Student: The target is a response regulator from Pseudomonas.

Target sequence: MKKLADTVLILDDEPIFLDWLQDFVESRGFKTKFVTSLPQGHAEISQTQYAALLVDLNVPSSADIDERIKTRDPLYKEFRGLFLASEARNKGYPAANVVIYSVHADERLIPICKRLGVDHIAKGRPHLLKAKLNSIFSKIKD

Starting minibinder: MTRRERRRARLEVFRAALATGDYSEALPFIRYVFPESDPKTLRSQLRTYLEDMEELDRSLARQ

The two are predicted to dock like this:
Amino acid sequence: MKKLADTVLILDDEPIFLDWLQDFVESRGFKTKFVTSLPQGHAEISQTQYAALLVDLNVPSSADIDERIKTRDPLYKEFRGLFLASEARNKGYPAANVVIYSVHADERLIPICKRLGVDHIAKGRPHLLKAKLNSIFSKIKD
Amino acid sequence: MTRRERRRARLEVFRAALATGDYSEALPFIRYVFPESDPKTLRSQLRTYLEDMEELDRSLARQ
């Protein structure tokens, strides 16, 4: 398994809206890598362990991944990004380093994120994601 | 155009939307960032977002 301790993997299908995040991550001495679909993100985490993973919930999927989602909690079908977060946790990503970053405020996400051990941060408050990433980066440096 | 220039241009679109009440140009970003809500909540959310982004710009300029 390849390890990129200096790179944050970001699954989001509209990365142009995250220019601020790219600038912030770079200002801390880290790099960003964007993937825009679940198959791309799944391939990345299967080959490489990144410093952190940020996951949007509403992203393009594939027929193969949709079949794997069918047997899970129905909420995975509604919020497909949960699949990548779940897969990353299964591959040994620390819970603190996997973050759901989305527009959605659905309370049904709370118990699923709690079971996965991952934080859910709203896109409308950039300072919350900034604080979370600062915490992650400081621990990597330790 | 740099990421910084694009970000600042987008913030100006948001400032204009708050000042005029016309969200049409900002709407794709608003839908990307905020859950659907009433107009009063949206205005409050956008003001808070702008405050966060202005602080980010100040922080980046200090390095």
């Amino acid at each position: 398994m390849k390890k990129l301790a200096d790179t944050v993997l970001i699954l989001d299908d509209e990365p142009i809206f995250l220019d601020w995040l790219q600038d912030f991550v770079e200002s801390r001495g880290f790099k960003t890598k964007f993937v825009t679909s679940l198959p791309q993100g799944h391939a990345e985490i299967s080959q490489t362990q990144y410093a952190a993973l940020l996951v949007d919930l509403n992203v393009p999927s594939s027929a193969d991944i949709d079949e794997r989602i069918k047997t899970r909690d129905p909420l995975y079908k509604e919020f497909r990004g949960l699949f990548l977060a779940s897969e990353a946790r299964n591959k040994g990503y620390p819970a603190a380093n996997v973050v759901i970053y989305s527009v959605h405020a659905d309370e049904r996400l709370i118990p699923i994120c709690k079971r996965l051990g991952v934080d859910h941060i709203a896109k409308g408050r950039p300072h919350l994601l900034k604080a979370k990433l600062n915490s992650i980066f400081s621990k990597i440096k330790d | 155009m740099t990421r910084r220039e694009r970000r600042r241009a987008r913030l100006e679109v948001f400032r204009a939307a708050l000042a005029t009440g016309d969200y049409s140009e900002a709407l794709p970003f608003i839908r990307y960032v905020f859950p659907e809500s009433d107009p009063k909540t949206l205005r409050s959310q956008l003001r808070t977002y702008l405050e966060d982004m202005e602080e980010l710009d100040r922080s980046l300029a200090r390095q």

Tutor: All structures and binding changes here come from computational predictions, not measurements.

Student: The first round is R31W, at a helix 2 residue of the binder that only grazes the target's V103. What happens?

Tutor: It comes out far behind the starting design in the prediction, with no reliable binding pose. So faint an original contact doesn't explain that.

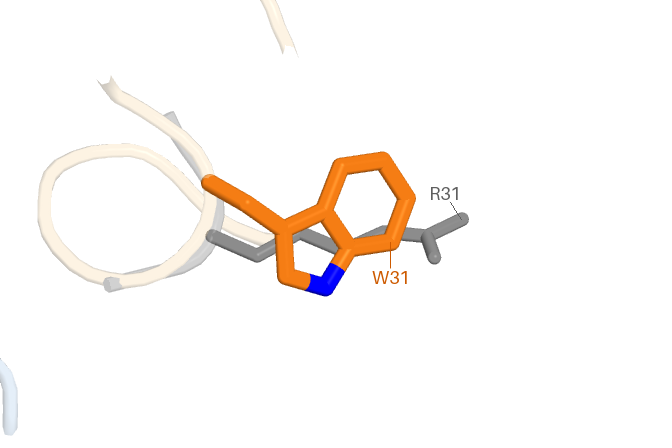
R31W, with the old side chain gray and the new one orange; target residues, blue in these close-ups, are too distant to appear. Throughout, dashed lines are the polar contacts of just the one model drawn; only those that persist from model to model count as bonds in the text.

Student: What about M53L in helix 3? The methionine rests against the target's W20 and P126.

Tutor: The prediction puts it ahead, making it the working design. Leucine keeps both partners, while binder R3 gains a hydrogen bond to target Q22 and binder R7 contacts target D19. A less flexible hydrophobic side chain may settle more readily between the two rings.

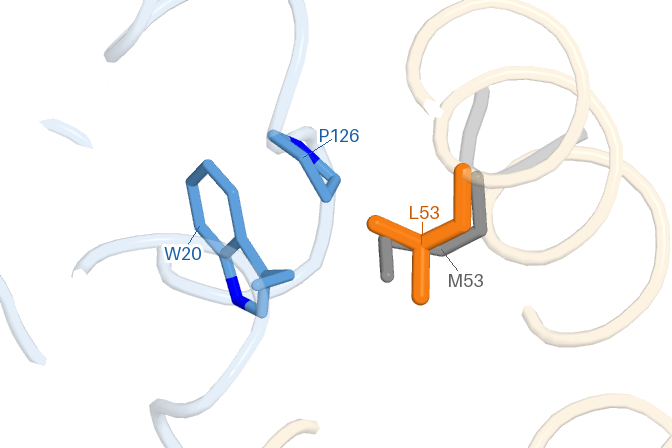
M53L beside target W20 and P126.

Student: And R31F, back at the arginine that skims target V103?

Tutor: Far behind, again without a dependable pose. Both aromatics remove a charge and add a greasy ring, perhaps disturbing the binder itself.

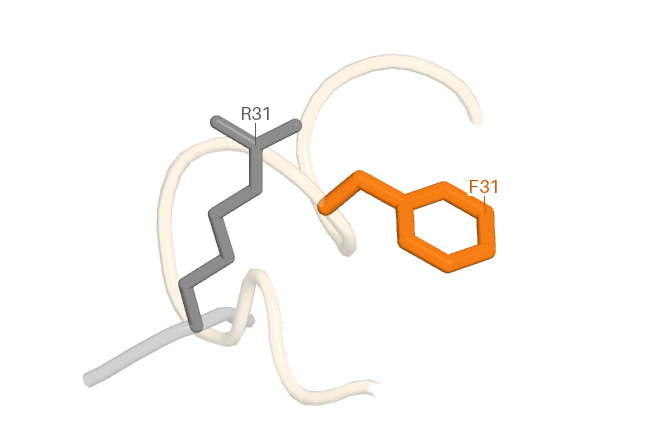
R31F overlaid on the earlier pose, with no target residue near enough to draw.

Student: V33A shortens a helix 2 valine lying against target K123. How does it fare?

Tutor: It comes out ahead and joins the working design. Alanine still touches K123, although binder Y32 loses target L18. Space is probably tight beside this target loop, suiting a small side chain.

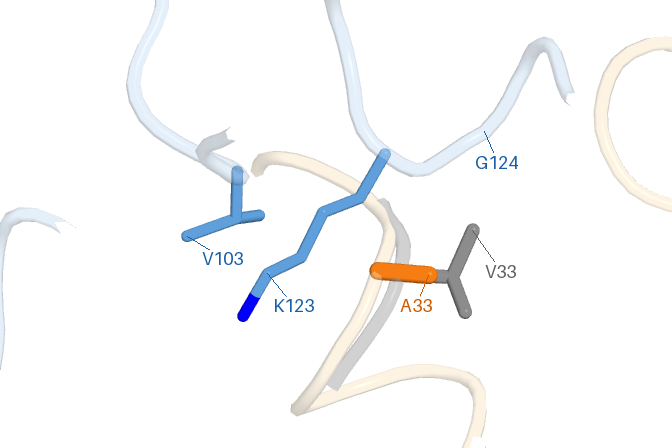
V33A near target V103, K123 and G124.

Student: R3K is in helix 1. That arginine touches target D19, hydrogen-bonds to Q22 and forms salt bridges with D23 and E26.

Tutor: This one falls behind. Lysine retains D19 and the D23 bridge but loses Q22 and E26. Arginine's longer reach and broad charged tip likely serve several partners at once, so charge alone isn't enough.

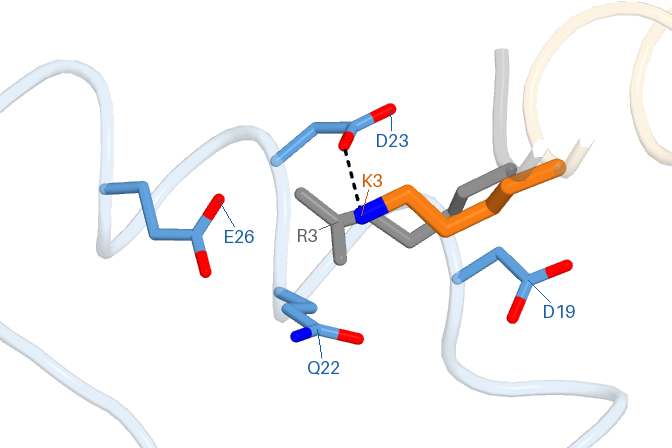
R3K with target D19, Q22, D23 and E26.

Student: What of L56F, where the helix 3 leucine sits against target W20 and F24?

Tutor: It trails the working design. Phenylalanine keeps both and adds target D23, while binder R7 loses its packing against target D19. A bulky ring beside an acidic group may be a poor fit despite the extra contact.

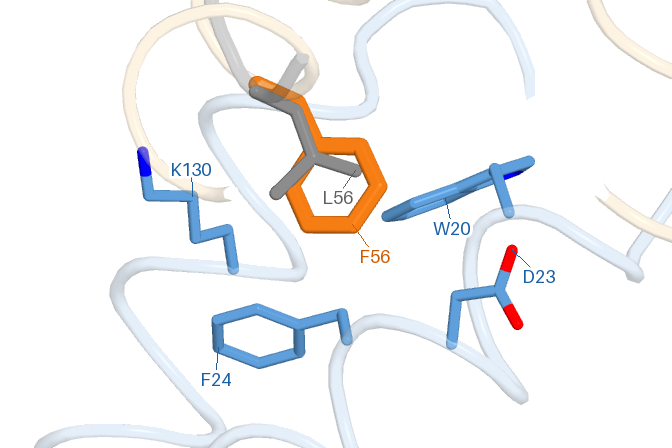
L56F among target W20, D23, F24 and K130.

Student: Suppose R3S replaces the arginine spanning target D19, Q22, D23 and E26?

Tutor: The prediction places it behind. Serine touches D19 and hydrogen-bonds to D23, but Q22 and both salt bridges are gone. It is presumably too short, as well as uncharged, for this acidic patch.

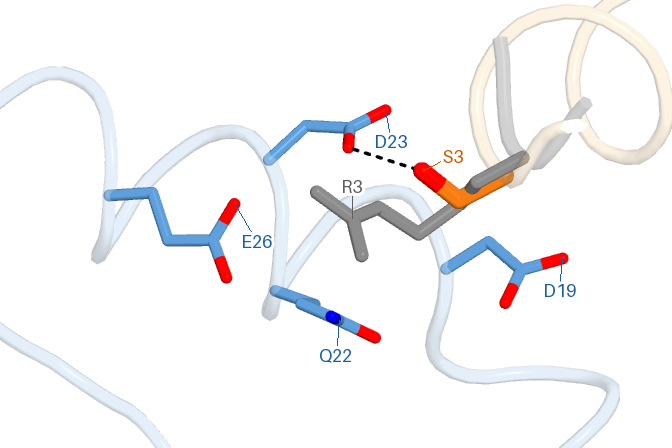
R3S facing target D19, Q22, D23 and E26.

Student: P28L changes a helix 2 proline that just brushes target F17.

Tutor: That lands far behind, and no convincing pose emerges. Proline's constrained backbone may help shape the helix, or leucine may crowd F17; the contacts can't settle it.

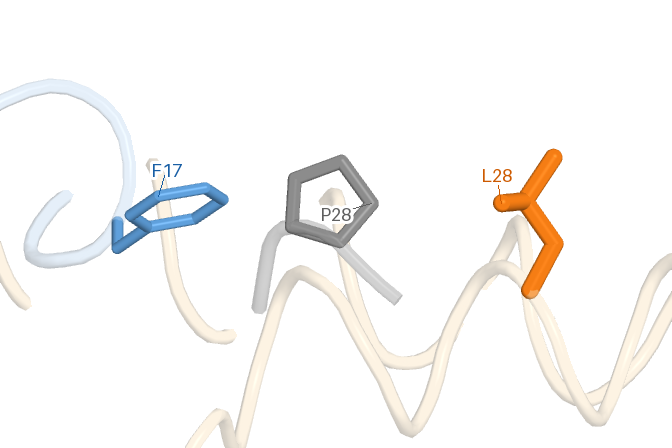
P28L overlaid on the earlier pose, beside target F17.

Student: How about Y32M? This helix 2 tyrosine hydrogen-bonds to target D12 and also lies against E14, F17 and K123.

Tutor: It comes out behind. Methionine keeps only E14 and F17. Binder A33 trades target K123 for a backbone hydrogen bond with G124, and binder L56 reaches target K130. Those gains apparently can't replace a broad ring whose hydroxyl bonds to D12.

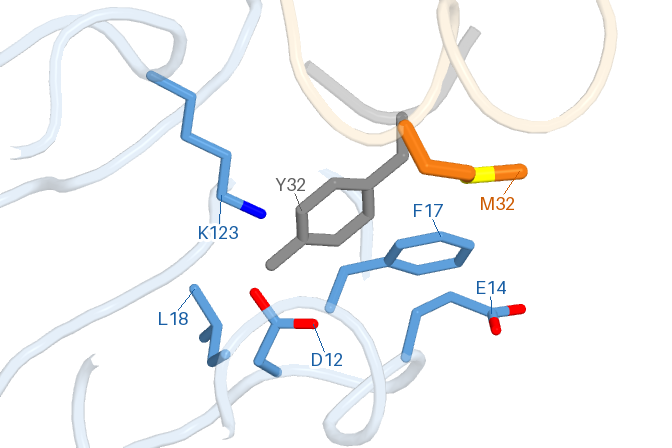
Y32M with target D12, E14, F17, L18 and K123.

Student: And A33R, at the alanine touching target K123?

Tutor: It drops far behind, with no trustworthy pose. Since alanine beats valine here, crowding is plausible, and a positive charge near target K123 and R125 could add repulsion.

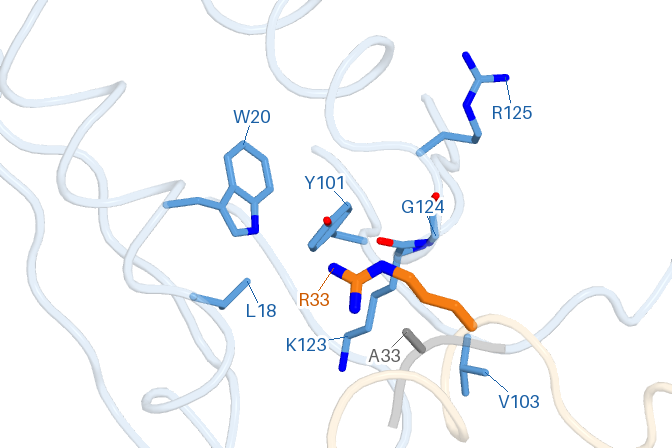
A33R overlaid on the earlier pose, near target residues including V103, K123, G124 and R125.

Student: L53F replaces the leucine contacting target W20 and P126. Where does it land?

Tutor: Far behind in the prediction. The ring keeps W20 but loses P126. Binder Y32 regains target L18, but binder D52 loses its hydrogen bond to the target's H127 backbone, and binder L56 leaves target F24. The extra bulk may displace helix 3.

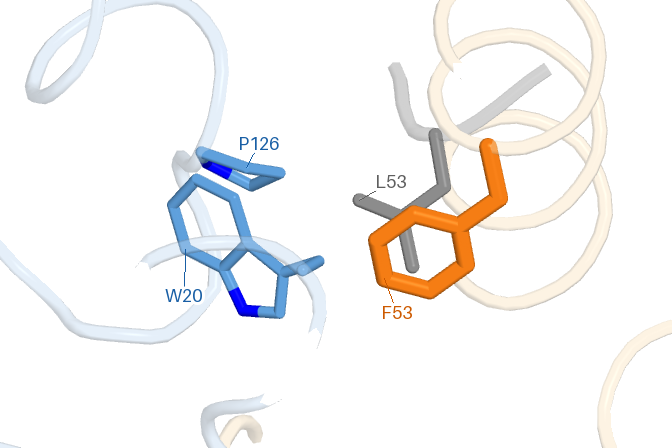
L53F beside target W20 and P126.

Student: What does L56Y do to the leucine packed against target W20 and F24?

Tutor: It comes out far behind, leaving no credible pose. Both aromatics may be too large here, and tyrosine's hydroxyl might also be buried without a partner.

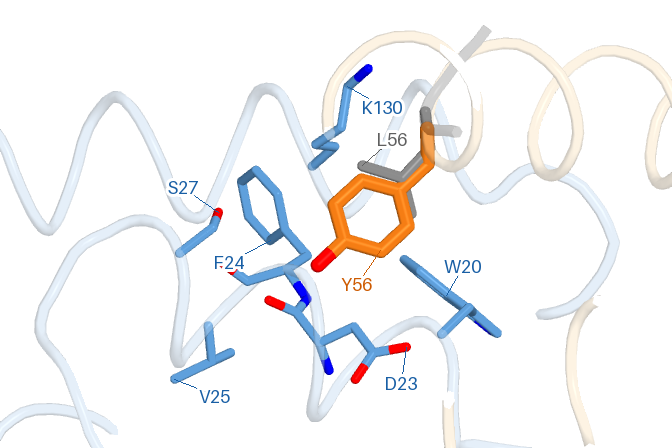
L56Y overlaid on the earlier pose, near target W20, D23, F24, V25, S27 and K130.

Student: And L56I, at that same leucine against W20 and F24?

Tutor: It moves ahead and becomes the working design. Isoleucine keeps W20 and exchanges F24 for target P126 and K130. Binder P28 and Y32 now pack against target F17 and L18 respectively, and binder A33 forms a backbone hydrogen bond with target G124, though binder R10 leaves F17. Branching nearer the backbone, at the same size, may seat the binder better.

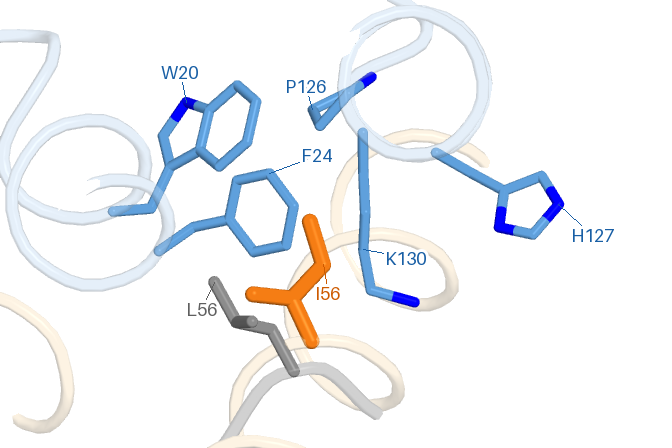
L56I among target W20, F24, P126, H127 and K130.

Student: What if L53F is made with I56 present? Binder L53 still touches target W20 and P126.

Tutor: It falls behind the working design. The ring holds both partners this time, but binder I56 loses target K130, and binder R7's packing and R10's salt bridge with target D19 disappear. In both settings, the larger residue seems to unsettle other contacts.

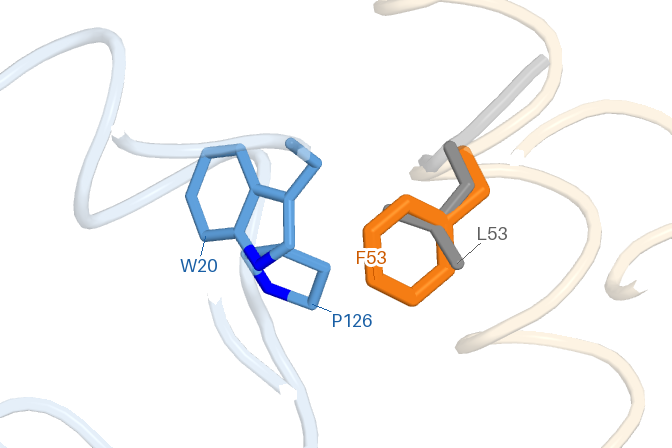
L53F in the I56 design, beside target W20 and P126.

Student: R6Y changes a helix 1 arginine that forms a salt bridge with target D19.

Tutor: The prediction has it behind. Tyrosine hardly reaches D19, and binder R7 stops packing there. Losing the charge pair is the likely cost.

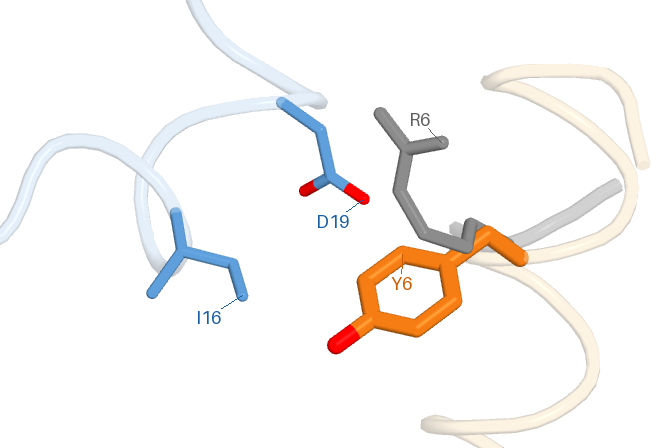
R6Y near target I16 and D19.

Student: And S59V, at a helix 3 serine in glancing contact with target K130?

Tutor: It comes out far behind. Valine meets target S27 instead, while binder A33 loses target K123 and binder D52 loses its hydrogen bond to the target's H127 backbone. Such scattered losses suggest a shifted pose, though the cause is unclear.

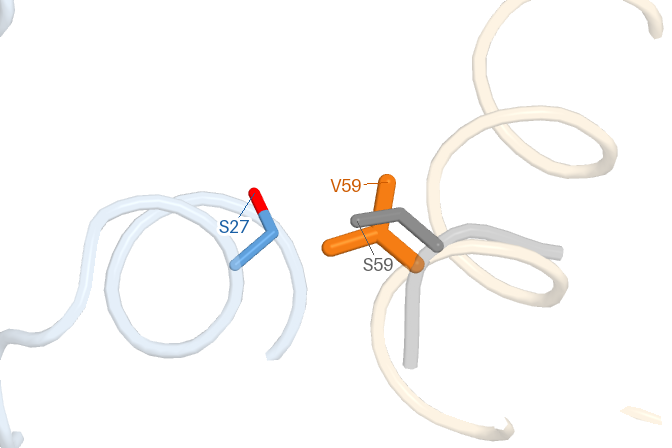
S59V near target S27, with the old binder overlaid on the new pose.

Student: Which design is best overall?

Tutor: The one carrying M53L, V33A and L56I. It comes out far ahead of the start in the prediction, with a confidently modelled interface.

Final sequence: MTRRERRRARLEVFRAALATGDYSEALPFIRYAFPESDPKTLRSQLRTYLEDLEEIDRSLARQ

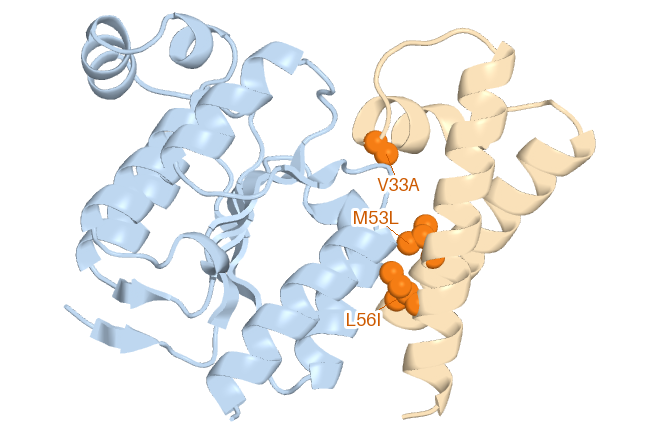
The final complex, with the target pale blue, the binder pale orange and the substituted side chains as orange spheres.

Student: So what does this target want from a binder?

Tutor: The predictions favor arginines on helix 1 facing the target's acidic D19, D23 and E26, particularly at binder positions 3 and 6. On helix 2, they favor tyrosine at 32, reaching target D12 and K123, and a small alanine at 33 beside K123 and G124. On helix 3, they favor leucine at 53 and isoleucine at 56, both against target W20 and P126. Binder D52 and E55 also pair with target R125 and K130 respectively, though no round tests them.

The substitutions to avoid, by these predictions, are aromatic rings at binder positions 6, 31, 53 and 56, shorter side chains at 3, methionine at 32 and arginine at 33. They also favor keeping binder P28, R31 and S59, since a residue that scarcely touches the target can still be costly to replace.